# Reading a minibinder interface on a bacterial ferredoxin-type protein

The target is a bacterial protein containing a 4Fe-4S ferredoxin-type domain.

Target sequence: MIELIVADRCTGCGKCIEVCPNDVFAGFEGDQPTIARRGDCHTCFLCELYCPVDAIYVSPLADREPGLTEASIVASGFLGHFARANGWRAGRPLREPARPAAPTNAA

Starting minibinder, 81 residues: SPHHKVGLGAIFMFGVMEGIRNGLMPSKRDVQSFEVSDEFVALTRRKVRENFNMDVSDDDVRQAWEKHKNSPDLQKMLEAD

Co-folded model of the target and the binder:
């Protein structure tokens, strides 16, 4: 499910609001989107895929990921991982799909 | 922990993304009527294992498909292409 938006990366572009089918991001707190309805997230990864700056982490787990912080997810290499694993970069699919290996470390 | 399970939404989205990329899905308009093959299930399980170092069952893939094949999440992704 949706876990966090990394504030230092977010530009406030609103792509996550536009693509979310369940209105999980209900608008802006100041210049940045907020996770307003986390419980309505269906783990589709669209917000992570379309984020042009890889500011969004969606966990593949059915429940909240314990012990998660911005620092831990940035260090883990999972920030934007679903997008890279599926051949997406900068919020767009690549012309030739990339097939990166899974990160070797989960922090 | 070993007690955390991969969500059916994640399994479904990996299956759809890889199925389209590998040509196993005939088109995005056919997702709802798509017959889930053993090859598709094996590809989906492999991608989940490669990306998250977690195992899912054939039944998990089939349940993810049944739950999500008509979901708004898929429709949103298809419209974005």
């Amino acid at each position: 499910m949706i876990e966090l938006i990394v504030a230092d990366r977010c530009t406030g572009c609103g792509k996550c609001i536009e693509v979310c089918p369940n209105d999980v991001f209900a608008g802006f707190e100041g210049d940045q989107p907020t996770i307003a309805r986390r419980g309505d997230c269906h783990t589709c990864f669209l917000c992570e895929l379309y984020c042009p700056v890889d500011a969004i982490y969606v966990s593949p787990l059915a429940d909240r990921e314990p012990g998660l912080t911005e620092a831990s997810i940035v260090a883990s290499g999972f920030l934007g991982h679903f997008a890279r694993a599926n051949g997406w970069r900068a919020g767009r699919p690549l012309r030739e799909p990339a097939r990166p290996a899974a990160p070797t470390n989960a922090a | 922990s070993p007690h955390h399970k991969v969500g059916l939404g994640a399994i479904f989205m990996f299956g759809v993304m890889e199925g389209i990329r590998n040509g196993l899905m005939p088109s995005k308009r056919d997702v709802q009527s798509f017959e889930v093959s053993d090859e598709f299930v094996a590809l989906t399980r492999r991608k989940v294992r490669e990306n998250f170092n977690m195992d899912v069952s054939d039944d998990d893939v089939r349940q993810a498909w049944e739950k999500h094949k008509n979901s708004p999440d898929l429709q949103k992704m298809l419209e974005a292409d």

The site spans target helices and loops, including V19 to N22, H42 to Y50, P60 to P66 and F78 to W88. Every structure and outcome here is computed, and none is measured in an assay. Each mutant is built on and compared with the baseline, the best design so far.

## 1. R21V

Binder R21, in helix 1, hydrogen-bonds to the backbone of target A98 and lies near the like charge of target R99. With R21V, predicted binding is flat against the baseline. Valine makes no steady contact, so the bond may be dispensable, or its loss offset by reduced repulsion.

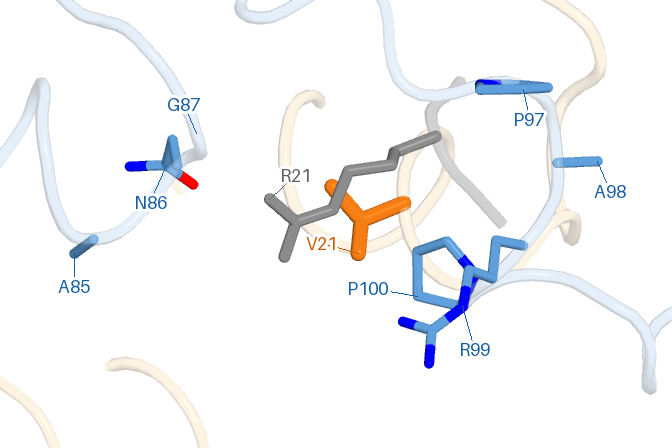
R21V near target A98 and R99, with the old side chain gray, the new one orange and target residues blue. Dashes in these pictures mark polar contacts in a single prediction; the text goes by what most predictions agree on, which may be fewer bonds.

## 2. A80G

A80, in the binder's C-terminal loop, rests against target Y50. Predicted binding under A80G is preserved, and the baseline stands. Glycine hydrogen-bonds to Y50 through its backbone, perhaps compensating for the missing methyl group.

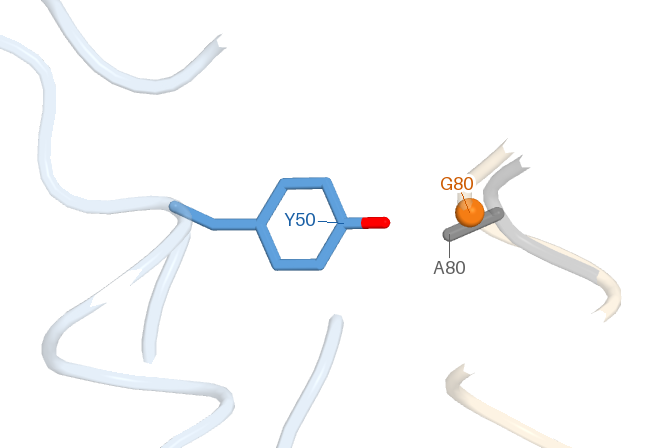
A80G beside target Y50.

## 3. A10S

Binder A10, in helix 1, sits against target F45 and P60. The computed call on A10S is neutral. Serine keeps both contacts and adds a backbone hydrogen bond with target T43, so either small side chain seems to fit. Alanine stays.

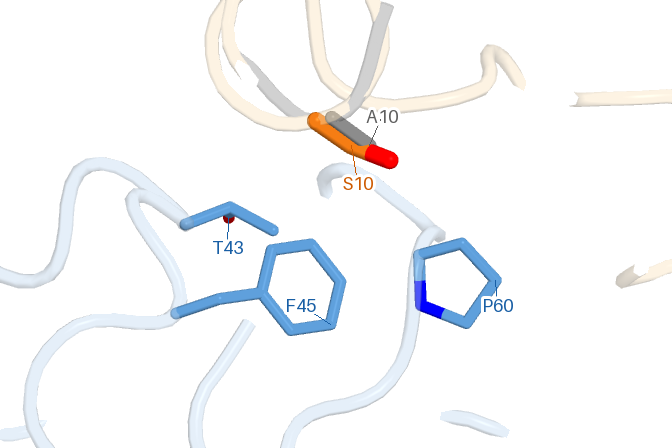
A10S with target T43, F45 and P60.

## 4. P2S

P2, in the binder's N-terminal loop, has no consistent target contact. P2S leaves predicted binding level with the baseline. Serine finds no partner either, which probably explains the tolerance.

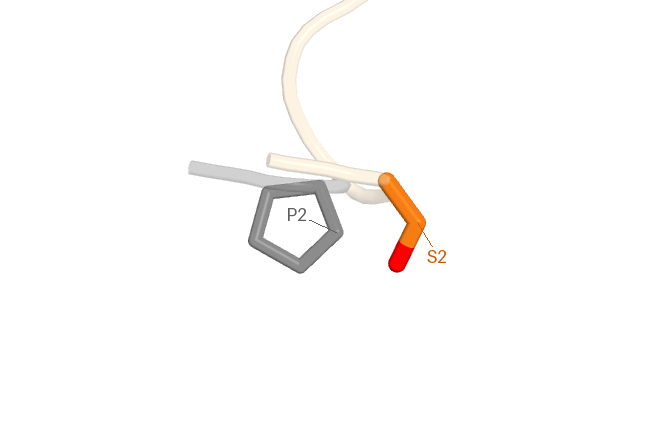
P2S, with no target residue near enough to draw.

## 5. V6A and K76R

Binder loop residue V6 grazes target P60 and A62. K76, in binder helix 5, hydrogen-bonds to the backbone of target E18 and lies against target V19, P21 and L46. Modelled binding under the pair is preserved, and neither change is kept.

A6 remains peripheral and R76 has no steady contact. Binder F52 and M54 gain packing on target F45 and P60 respectively, which may offset the loss.

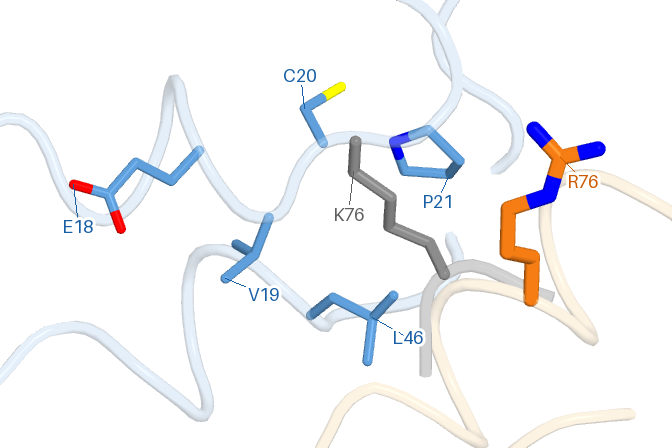
K76R with target E18, V19, P21 and L46.

## 6. R21K

This change puts lysine in place of the binder arginine that bonds to target A98. The predicted effect is neutral, so arginine stays. K21 only brushes target A85, again suggesting that the original bond adds little overall.

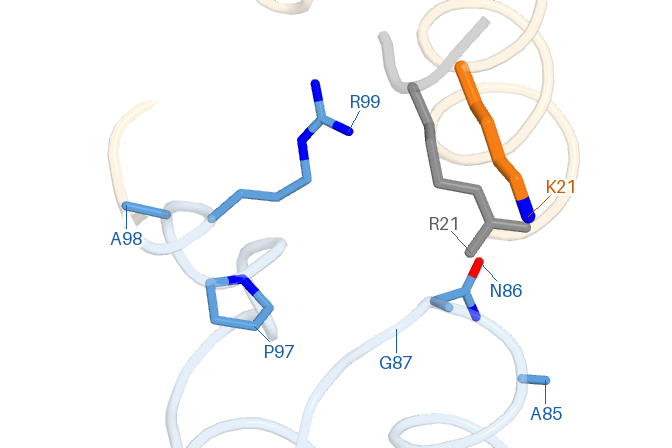
R21K near target A85, A98 and R99.

## 7. A80L

Binder A80 touches only target Y50. With A80L, predicted binding is up by a large margin, and this mutant becomes the baseline. Leucine reaches target V19 and L46 as well as Y50. Covering this hydrophobic patch, which alanine and glycine are too short to span, probably explains the gain, even though binder M17 loses contact with target L49 and W88.

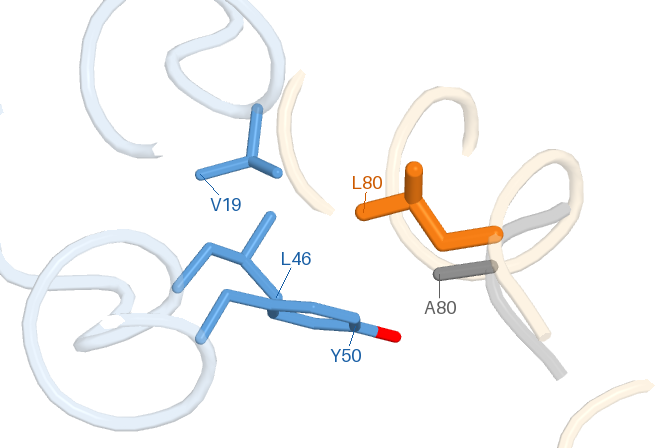
A80L with target V19, L46 and Y50.

## 8. K5Y

Binder loop residue K5 shares a backbone hydrogen bond with target A62. Predicted binding under K5Y is preserved, and lysine stays. The bond persists, presumably because it needs no particular side chain.

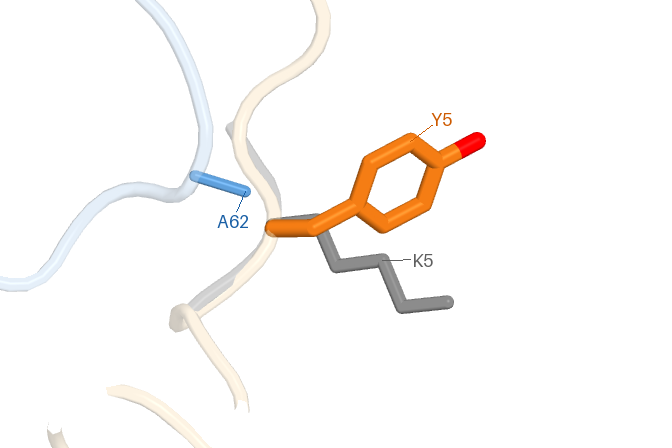
K5Y beside target A62.

## 9. R21E and L80E

In this baseline, binder R21 bonds to the backbone of target A85, and binder L80 covers target V19, L46 and Y50. The computed call is unfavorable, and both changes are dropped.

E21 skims target A98 and R99, E80 retains only Y50, and binder D73 loses target H42. Placing a charge on the hydrophobic patch is a plausible cause, although neither change is tested alone.

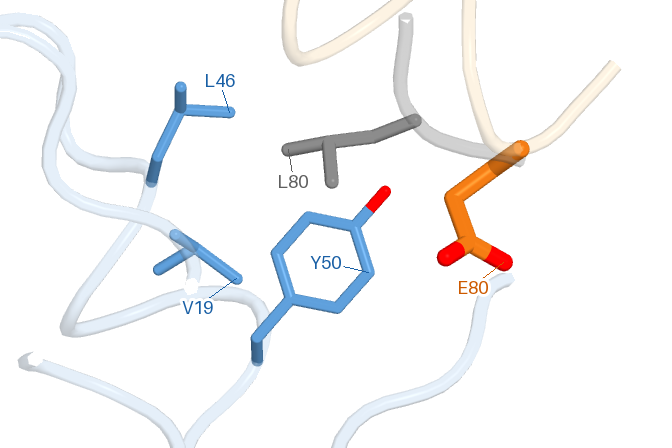
L80E with target V19, L46 and Y50.

## 10. H4Y

Binder loop residue H4 leans on target L61 and P66. H4Y leaves predicted binding flat and the baseline unchanged. Tyrosine meets the same partners, so either ring appears to serve.

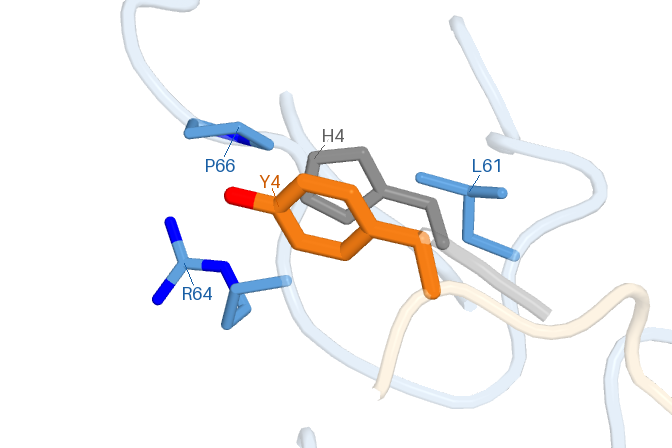
H4Y with target L61, R64 and P66.

## 11. H4W

Here tryptophan replaces the binder histidine lying against target L61 and P66. Modelled binding is preserved, and histidine stays. W4 only grazes L61, and binder K76 loses its bond to target E18, suggesting that neither that bond nor close packing at position 4 is essential.

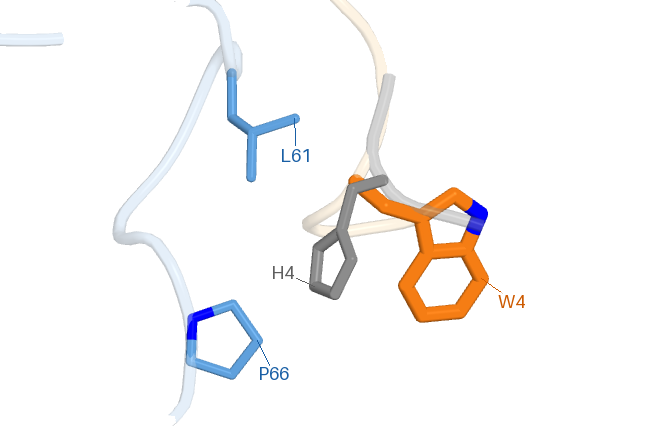
H4W with target L61 and P66.

## 12. A10P

Binder A10 now shares a backbone hydrogen bond with target T43, besides touching target F45 and P60. The predicted effect of A10P is unfavorable, so alanine stays.

Proline contacts all three residues but loses the bond, while binder R21 and L80 lose their links to target A85 and L46 respectively. Proline has no amide hydrogen to donate and constrains the backbone, which may alter how helix 1 sits.

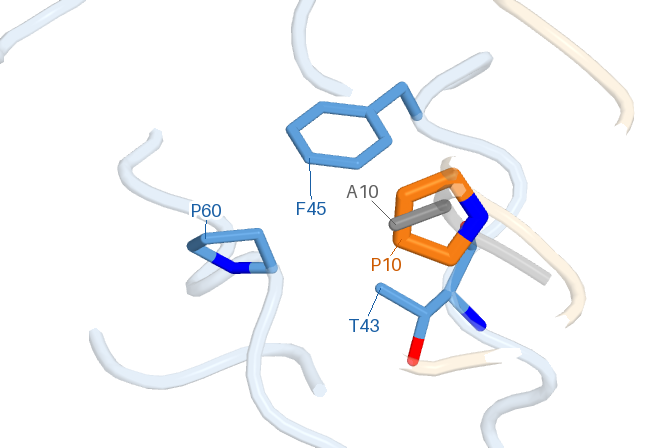
A10P with target T43, F45 and P60.

## 13. D73I

Binder D73, in helix 5, contacts target P21, H42 and C44 and hydrogen-bonds to target N22 and H42. With D73I, predicted binding is up, and the change joins A80L in the baseline.

Isoleucine touches only target C44, and binder L80 loses target L46, though binder F52 gains target F45. The contacts do not readily explain the improvement. One possibility is that stripping water from aspartate costs more than its hydrogen bonds repay.

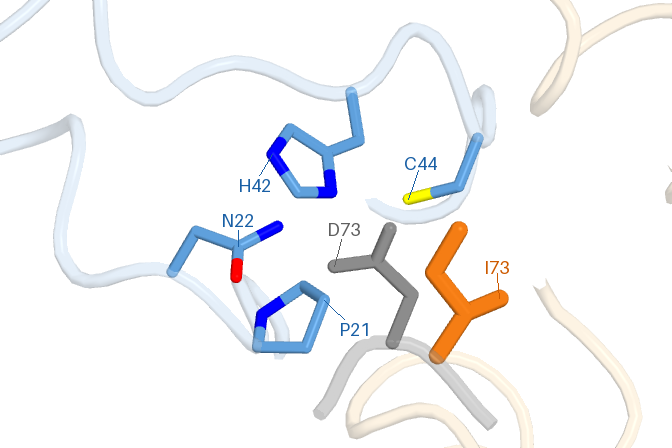
D73I with target P21, N22, H42 and C44.

## 14. F52W

Binder F52, in helix 3, nestles among target F45, P60, F78 and H81. Predicted binding under F52W is preserved, and phenylalanine stays. Tryptophan keeps the first two partners and exchanges the others for target F82, apparently an even trade within this aromatic cluster.

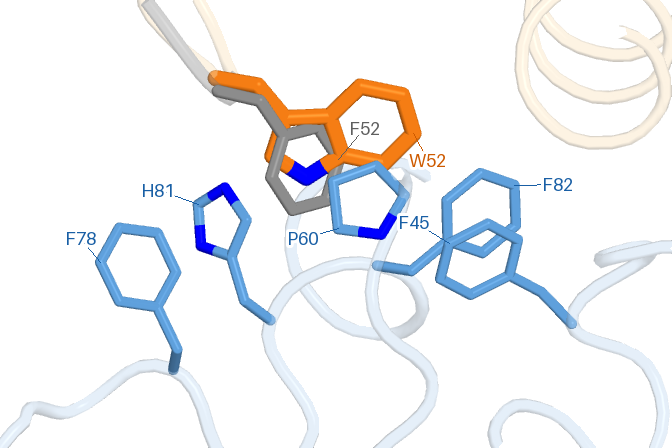
F52W with target F45, P60, F78, H81 and F82.

## 15. H4Y and R21M

Binder H4 rests on target L61 and P66, while binder R21 now just brushes target P100. The computed call is neutral, leaving the baseline in place. Y4 keeps both partners and M21 grazes target R95, consistent with the tolerance seen for single changes at these positions.

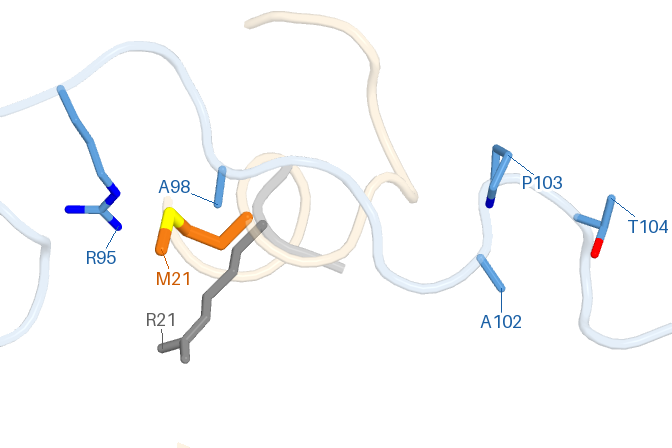
R21M near target R95 and A98.

## 16. I73V

Binder I73 lies against target C44. With I73V, predicted binding is flat, and isoleucine stays. Valine holds the same contact, so a smaller β-branched hydrophobic residue seems sufficient.

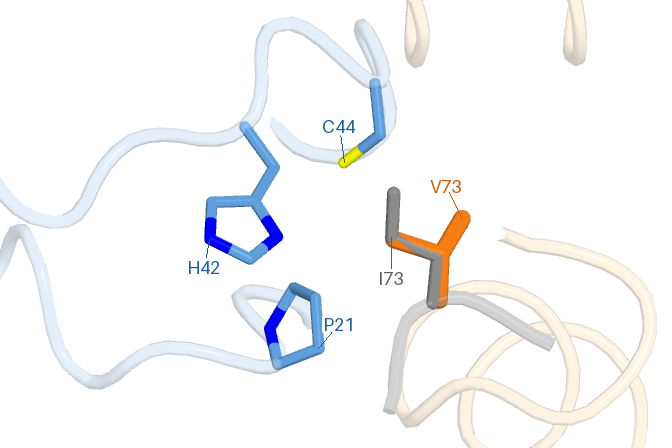
I73V with target P21, H42 and C44.

## 17. V6L and I73L

Binder V6 lightly touches target P60, L61 and A62, and binder I73 meets target C44. Predicted binding under the pair is severely impaired, and both changes are dropped.

L6 presses on target P60 and L73 on target C44 and L46, but the binder shifts. Its A10 and N51 lose backbone hydrogen bonds to target T43 and H81 respectively, and its F52 leaves target F45. Either leucine, or both, may push the binder out of register.

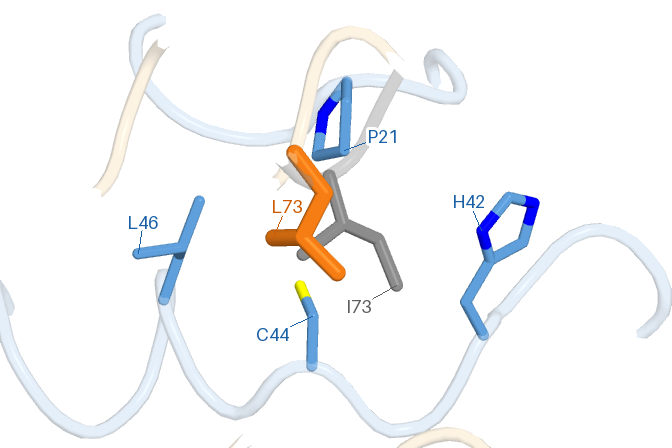
I73L with target P21, H42, C44 and L46.

## 18. K47A and N51V

In binder helix 3, K47 grazes target A85, and N51 hydrogen-bonds to target H81 through both backbone and side chain. The computed call is favorable, and both changes enter the baseline.

A47 has no steady contact, whereas V51 keeps the backbone bond and settles against H81 and A85. Binder A10 and M54 also gain packing on target T43 and P60 respectively. Closer nonpolar packing may be responsible, but the credit belongs to the pair.

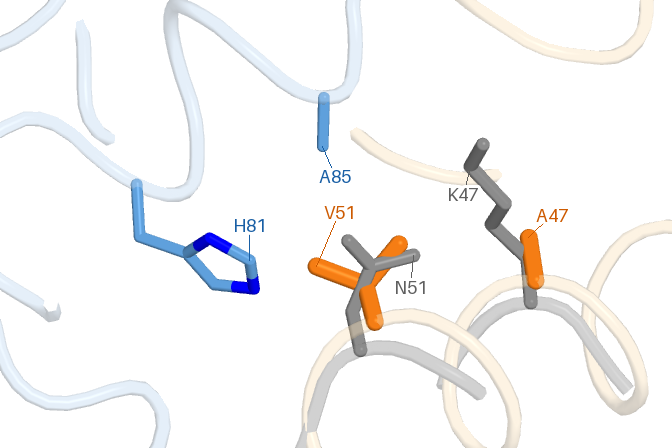
N51V and K47A with target H81 and A85.

## What this target wants from a binder

Mutant 18, carrying K47A, N51V, D73I and A80L, ranks highest, with predicted binding far better than the start.

Its sequence: SPHHKVGLGAIFMFGVMEGIRNGLMPSKRDVQSFEVSDEFVALTRRAVREVFNMDVSDDDVRQAWEKHKNSPILQKMLELD

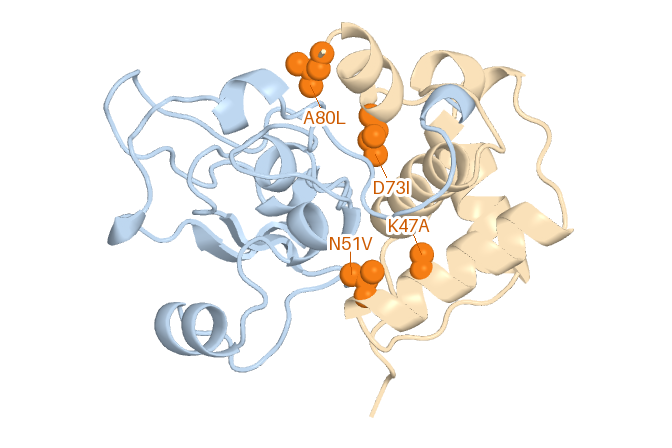
The final complex, with the target pale blue, the binder pale orange and side chains that differ from the start as orange spheres.

The predictions favor hydrophobic side chains that fit without disturbing the backbone's position. The clearest case is leucine at binder position 80, against target V19 and Y50. Position 73 favors isoleucine or valine beside target C44, and valine at 51, tested only together with alanine at 47, suits target H81 and A85. Position 52 accepts phenylalanine or tryptophan in the target's aromatic cluster, while position 10 accepts alanine or serine.

In the final model, binder K5, G7 and A10 form backbone hydrogen bonds with target A62, P60 and T43 respectively. Binder M13, F14, M17, M54 and M77 supply further packing, although no mutant tests them. Binder positions 2, 4, 5 and 21 tolerate every single change tried, without gain.

The predictions disfavor proline at binder position 10, paired glutamates at 21 and 80, and especially paired leucines at 6 and 73, where added local contact comes with a displaced binder.